# A minibinder against a DUF4258 protein, mutation by mutation

The starting design is a 79-residue minibinder against a DUF4258 domain-containing protein from Rubrobacter taiwanensis. Its second strand pairs with a target strand through backbone hydrogen bonds. Its first helix covers a hydrophobic patch, its sheet rests against a target helix, and its second helix meets the target's N-terminal segment.

Target sequence: MCYTMGMEIDFTIHAAQRMERRDVSEEVILDTILFPDQVEPHPERGVVHYLKAMRFREGRNIRAGRVLRVVVNEEAAPRRVVSLYPDRRVRV

Starting binder: QRLAEEIRAELRGGMRAFARIEKDGRRRLVALNAADEEEVVRAAREVARENGLDWVTVIYRDKETGRLNRLRVPLPARQ

Folding the sequences together gives this model.
């Protein structure tokens, strides 16, 4: 098997708009989904939240209170990123 | 948890890469499970062909830096 078209990840229009507004790249989304710091299943809504600490600099400081939360509808085919936002309540 | 595990399982034996497609108002990332760069490029071109695109962006993990980078992969004219 030399290559495979594997899993697809769709983005809702809302998620894409949030990515643009918040300057969040697909790379950051992929890192959050593939290597999360925390995973929160929400089966009653058919979604999973993937959380990862964001590294940003304000001068030399990295703000430990900033966590990116990526919300994925895992019941959709293909699975779909439905939202993303920084979540100040979660420290990782 | 299931999505990430499925993606990681598909990519364990090869290069970590995704084709980025934006068509008909839809944005998609398609995992490319390939053993090396040549296979990634071939897979990306197949994705472009199947979607009627002249090119796709590939997001891949650079083995030396560990960071995700982008590469534009054009679909060649018939040769």
């Amino acid at each position: 098997m030399c290559y495979t078209m594997g899993m697809e990840i769709d983005f809702t229009i809302h998620a894409a708009q949030r990515m643009e507004r918040r300057d969040v790249s697909e790379e950051v989304i992929l890192d959050t989904i593939l290597f999360p710091d925390q995973v929160e299943p929400h089966p009653e809504r058919g979604v999973v939240h993937y959380l990862k600490a964001m590294r940003f600099r304000e001068g030399r400081n990295i703000r430990a209170g900033r966590v990116l939360r990526v919300v994925v509808n895992e019941e959709a085919a293909p699975r779909r990123v439905v939202s993303l936002y920084p979540d100040r309540r979660v420290r990782v | 948890q299931r999505l990430a595990e499925e993606i990681r399982a598909e990519l364990r034996g090869g290069m970590r890469a995704f084709a980025r497609i934006e068509k008909d108002g839809r944005r998609r990332l398609v995992a490319l499970n390939a053993a090396d760069e040549e296979e990634v490029v071939r897979a990306a071109r197949e994705v472009a062909r199947e979607n009627g695109l002249d090119w796709v962006t590939v997001i891949y993990r650079d083995k030396e830096t560990g960071r995700l980078n982008r590469l534009r992969v054009p679909l060649p004219a018939r040769q």

The hydrophobic surface includes target M7, I9, F11, L30, I33 and L34. Around it, target E8, D10, E26, E27 and D31 pair with binder arginines. All structures and outcomes here are computed predictions, so real binding may differ.

## The paired strand and the acidic helix

Changing L to F at position 29 is predicted to weaken binding. In the parent, meaning the best design so far, L29 pairs its backbone with target I9 and fits against target F11, E26 and L30. The mutant cannot be placed reliably, perhaps because the ring is too bulky for that space.

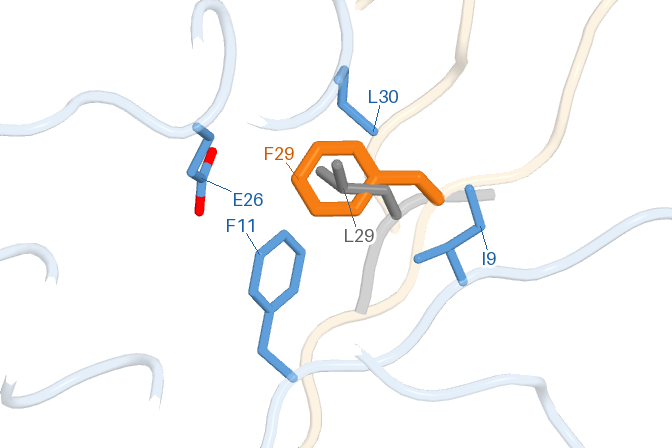
L to F at position 29, with the old side chain gray, the new one orange, and target I9, F11, E26 and L30 blue. In every panel, a dashed line is a polar contact in that particular model; the text counts only contacts that most of the models share.

With R to E at position 27, the design ranks far lower. Binder R27 pairs with the backbone of target F11 and forms a salt bridge with target E26. Glutamate would turn that attraction into repulsion, which may explain why no dependable pose emerges.

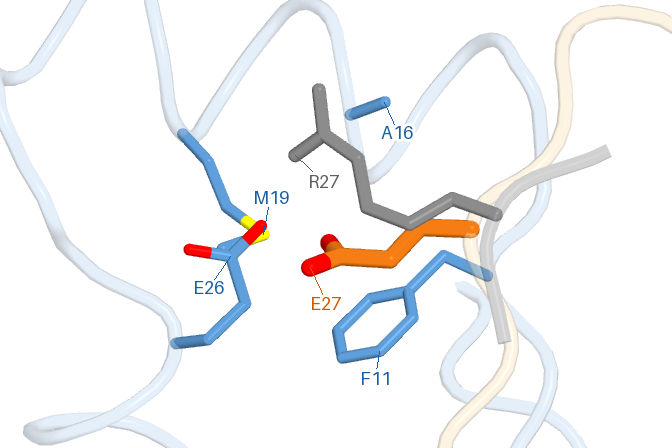
R to E at position 27, overlaid on the parent's pose, with target F11, A16, M19 and E26.

L to Q at position 29 is expected to give a much weaker binder. Its placement is uncertain, but a polar amide would probably be poorly satisfied where leucine meets target F11 and L30.

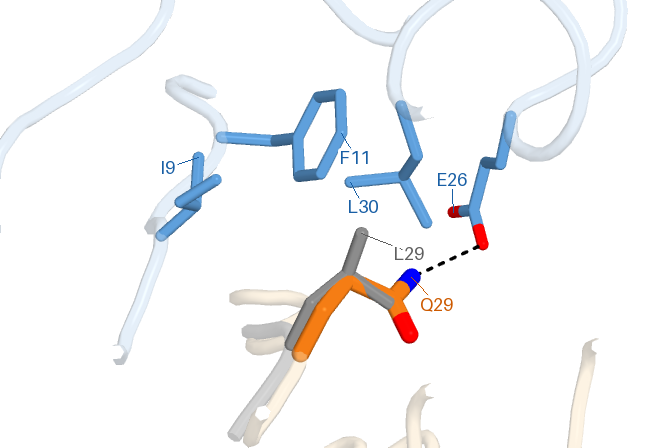
L to Q at position 29, with target I9, F11, E26 and L30.

The next mutant combines I to K at position 59 with R to K at position 70, and it ranks lower. Binder I59 lies against target E26, E27 and L30, while binder R70 bridges both glutamates. Despite the added positive charge, the mutant has no convincing pose. Losing either the hydrophobic packing or arginine's broad charged group could be responsible.

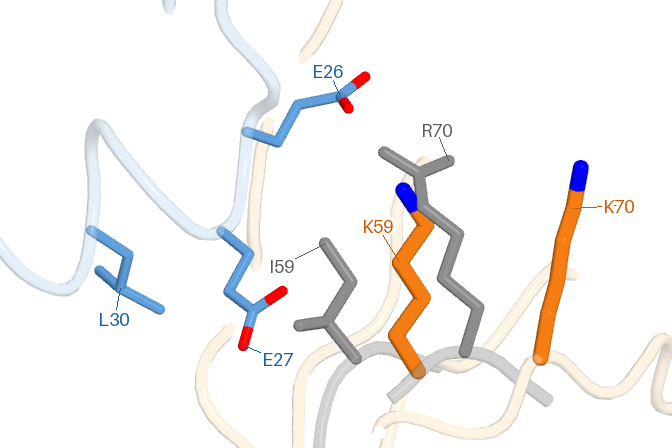
I to K at position 59 and R to K at position 70, with target E26, E27 and L30.

V to D at position 30 is predicted to destabilize the complex greatly. The parent's valine rests on target E8, whereas the mutant's placement is unresolved. Aspartate would put like charges together, and it is also a poorer strand former.

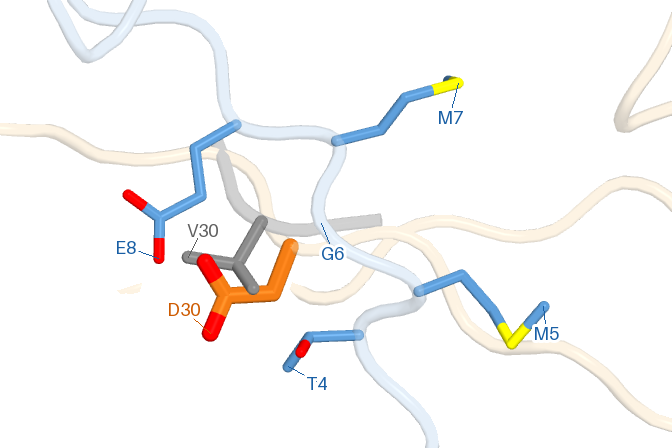
V to D at position 30, with target T4 through E8.

The modelled interface deteriorates sharply with R to N at position 27. No trustworthy pose remains. Since neutral asparagine also fares badly here, repulsion is unlikely to be the whole story, and arginine's reach and charge toward target E26 probably matter.

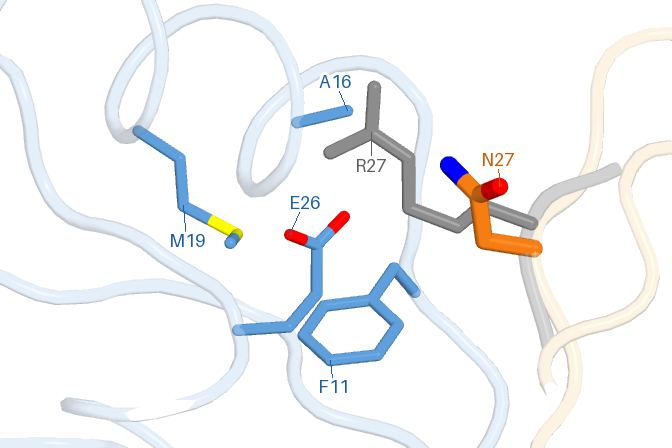
R to N at position 27, overlaid on the parent's pose, with target F11, A16, M19 and E26.

## The target's N-terminal segment and the binder's sheet

E to I at position 50 is predicted to strengthen binding, and this mutant replaces the starting design as parent. Both residues, on the second helix, only graze target M5, and elsewhere binder E6 loses its packing against target M7. The contacts do not explain the gain.

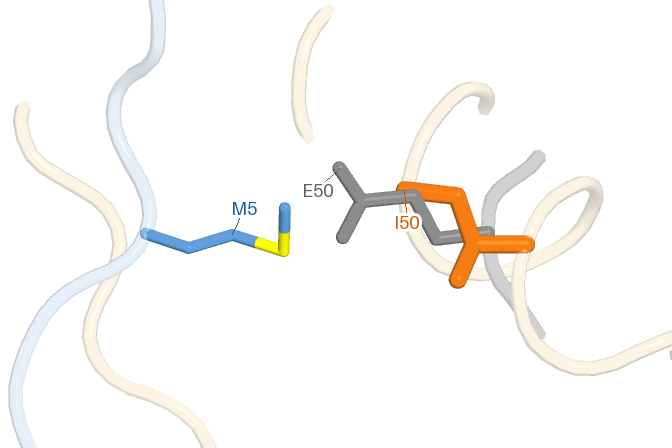
E to I at position 50, with target M5.

L to H at position 32 ranks far lower than this parent. Binder L32, on the paired strand, only brushes target T4, yet the mutant cannot be positioned with confidence. The leucine may matter mainly for supporting the binder's own fold.

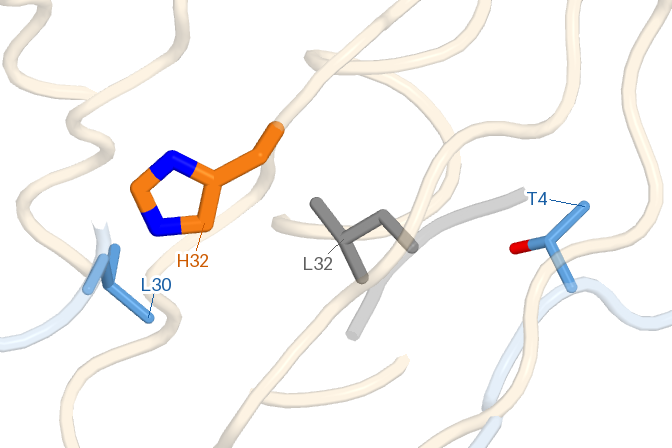
L to H at position 32, overlaid on the parent's pose, with target T4 and L30.

Together, N to T at position 33 and L to Q at position 68 are predicted to weaken binding. Binder T33 keeps the backbone hydrogen bond to target T4 but loses the packing, while binder Q68 still lies against target E27. Binder E6 and E10 gain contacts around target M7. Either the lost packing or the added polarity might outweigh those gains.

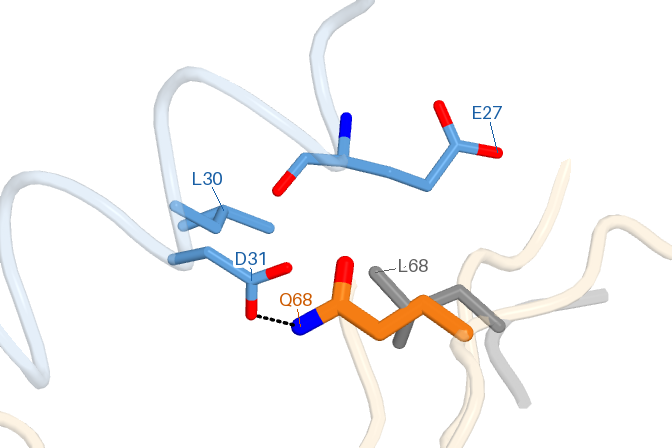
L to Q at position 68, with target E27, L30 and D31.

Mutating L to P at position 32 is expected to make a much weaker binder. The pose is again uncertain. Proline lacks a backbone NH and suits strands poorly, although the histidine result suggests that losing leucine is costly in itself.

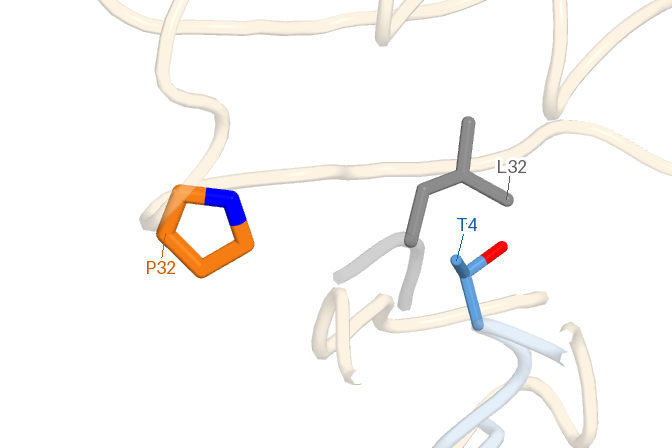
L to P at position 32, overlaid on the parent's pose, with target T4.

R to Y at position 20 plus L to N at position 29 is predicted to destabilize the complex severely. The pair removes binder R20's salt bridge to target E26 and the leucine beside target F11 and L30, leaving no reliable pose. The earlier glutamine mutant makes position 29 a suspect, but the two effects cannot be separated.

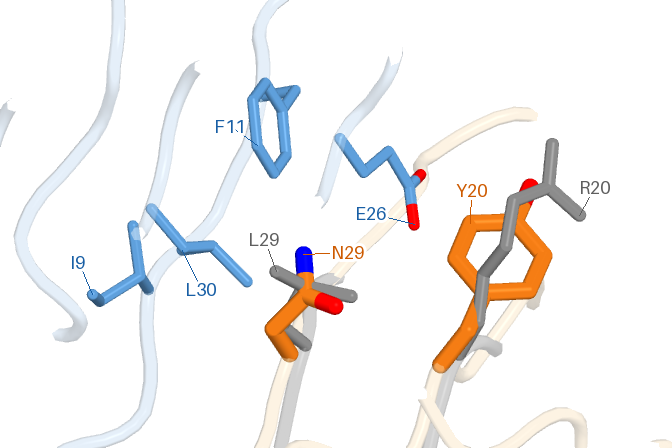
R to Y at position 20 and L to N at position 29, with target I9, F11, E26 and L30.

After R to M at position 70, the modelled interface deteriorates badly. Methionine is long and flexible but cannot replace the salt bridges from the binder's fourth strand to target E26 and E27. Their loss plausibly explains why the mutant has no well-defined placement.

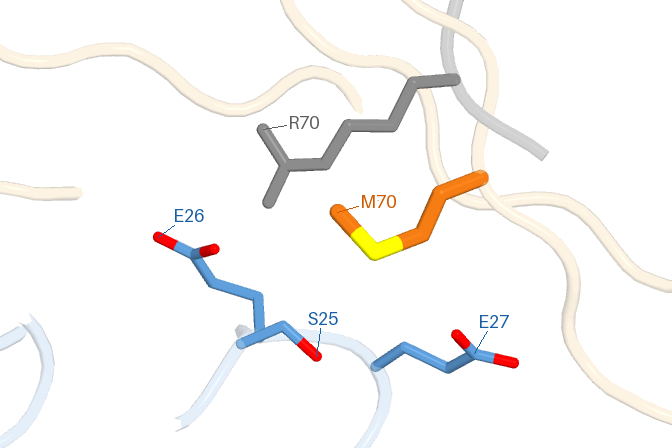
R to M at position 70, with target S25, E26 and E27.

## The first helix and the hydrophobic patch

Combining R to T at position 2 with I to L at position 7 ranks higher, and both mutations are carried forward. Binder R2 sits near the like charge of target R79, whereas threonine only skims target Y50, E74 and R79. Binder L7 keeps the parent's contacts with target M7, I33 and L34 and adds I9.

Nearby, binder L3 and E6 gain packing against target M7, and binder A4 against target Y50, though binder N33 loses its backbone bond to target T4. Less repulsion and a better helix fit are both reasonable explanations.

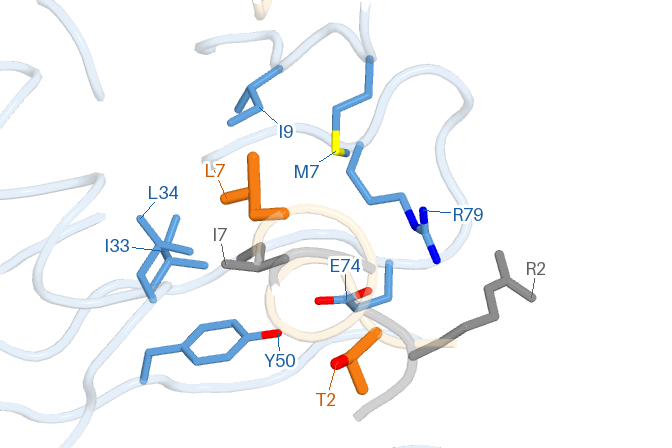
R to T at position 2 and I to L at position 7, with target M7, I9, I33, L34, Y50, E74 and R79.

Pairing T to D at position 2 with L to F at position 7 ranks far lower. Binder D2 makes no lasting contact, and binder F7 touches target G6 and L34, giving up M7, I9 and I33. The pose shifts, and binder L3 leaves target M7 and I9. The ring may be too large for the helix to seat as before, and a new salt bridge from binder R16 to target D31 apparently cannot compensate.

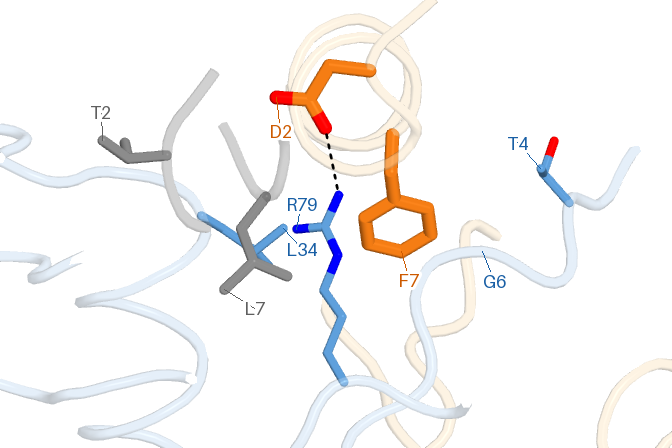
T to D at position 2 and L to F at position 7, with the parent overlaid on the new pose beside target T4, G6, L34 and R79.

A to F at position 4 with R to N at position 20 is expected to yield a weaker binder. Binder F4 trades target I33 for L34 and P36, while staying against target Y50 and adding a backbone hydrogen bond to it. Binder N20 offers target E26 a hydrogen bond in place of a salt bridge. Either exchange could account for the decline.

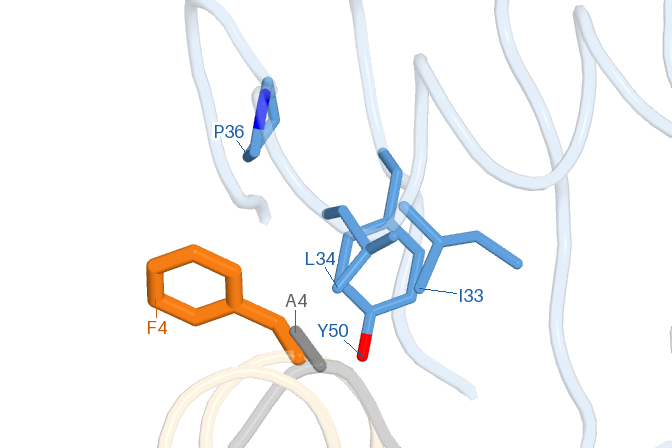
A to F at position 4, with target I33, L34, P36 and Y50.

## The flanks and center of the interface

With E to I at position 39 and L to F at position 68, the modelled interface improves, making this the new parent. Binder E39 has no stable contact, but isoleucine reaches target C2 and Y3. Binder F68 keeps target E27 and extends over L30 and L34. Added hydrophobic contact at either site may outweigh the lost salt bridge between binder R61 and target D31. Binder N33 also regains its backbone bond to target T4.

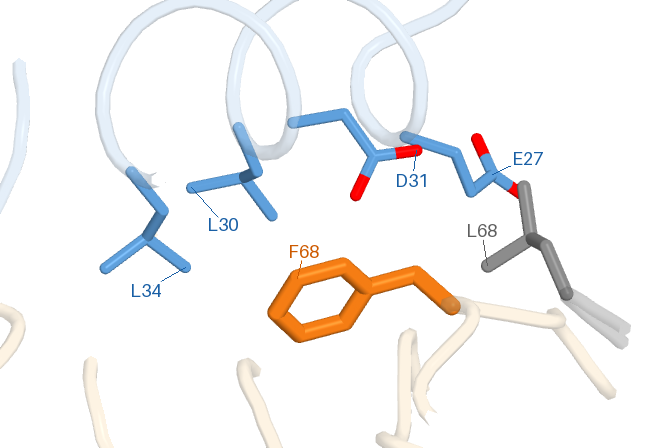
L to F at position 68, with the parent overlaid on the new pose beside target E27, L30, D31 and L34.

L to A at position 29 is predicted to weaken binding greatly. The backbone bond to target I9 survives, but the packing against target F11, E26 and L30 disappears. Taken with the aromatic and polar mutants, this suggests that the site needs both leucine's size and its hydrophobicity.

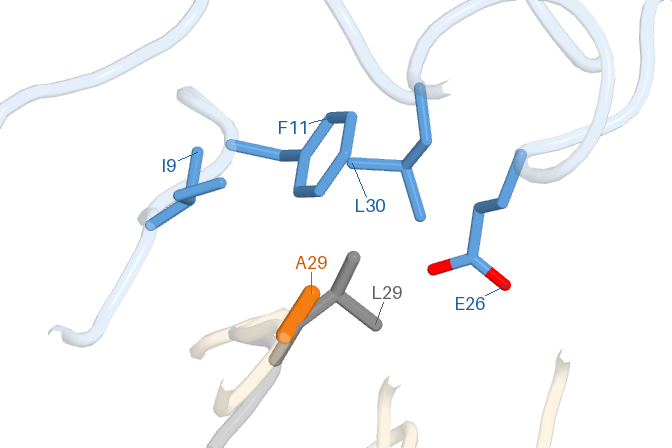
L to A at position 29, with target I9, F11, E26 and L30.

E to D at position 6 ranks about the same, so the parent stays. Both acids touch target M7 and form a salt bridge with target R79, so the shorter side chain seems sufficient.

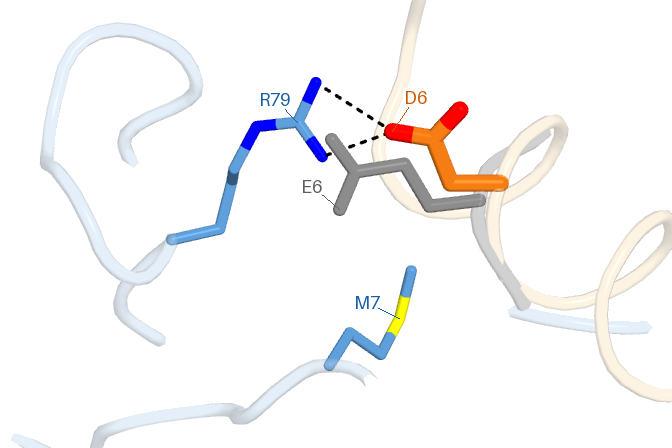
E to D at position 6, with target M7 and R79.

R to I at position 27 alongside N to R at position 69 is predicted to destabilize the complex greatly. In this parent, R27 lies against target F11 and A16 and bridges target E20 and E26, while binder N69 hardly reaches target E27. The mutant's pose is unresolved. Losing R27 fits the earlier results, though position 69 may contribute.

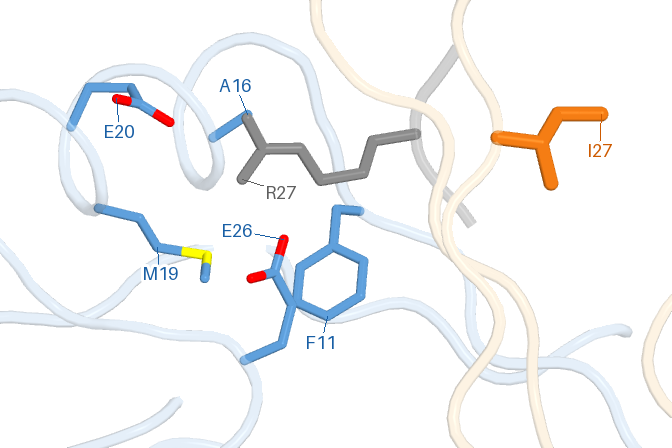
R to I at position 27, overlaid on the parent's pose, with target F11, A16, M19, E20 and E26.

## What this target wants

The best design ranks far higher than the start and has a confidently predicted interface. It carries R to T at position 2, I to L at position 7, E to I at positions 39 and 50, and L to F at position 68.

Final binder: QTLAEELRAELRGGMRAFARIEKDGRRRLVALNAADEEIVVRAAREVARINGLDWVTVIYRDKETGRFNRLRVPLPARQ

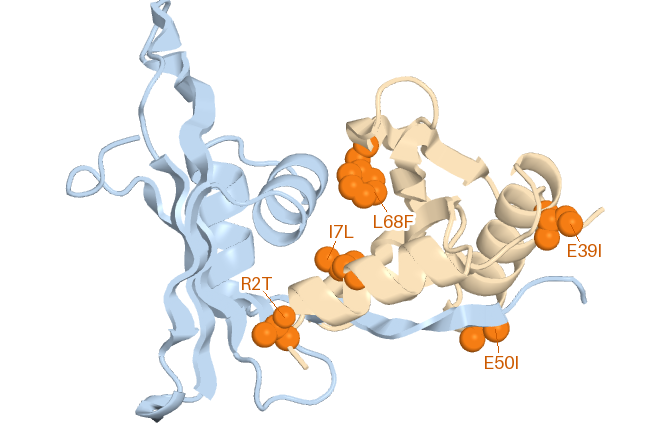
The final complex, with the target pale blue, the binder pale orange, and side chains that differ from the start as orange spheres.

The predictions favor a binder strand paired with target M7, I9 and F11, with leucine at binder position 29 and the hydrophobic V30 and L32 retained. They also favor arginines at binder positions 27 and 70, and probably 20, facing the acidic cluster around target E26.

Around that center, the favored design has leucine at position 7 on the hydrophobic patch, a small neutral residue at 2, isoleucines at 39 and 50, and phenylalanine at 68 over target L30 and L34. Of these, only the mutation at 50 is tested alone. Either acid serves at binder position 6.

The predictions argue against small, polar or aromatic residues at binder position 29, acids at 27 or 30, histidine or proline at 32, and losing the charge at 70. A bulky ring at 7 is probably best avoided too.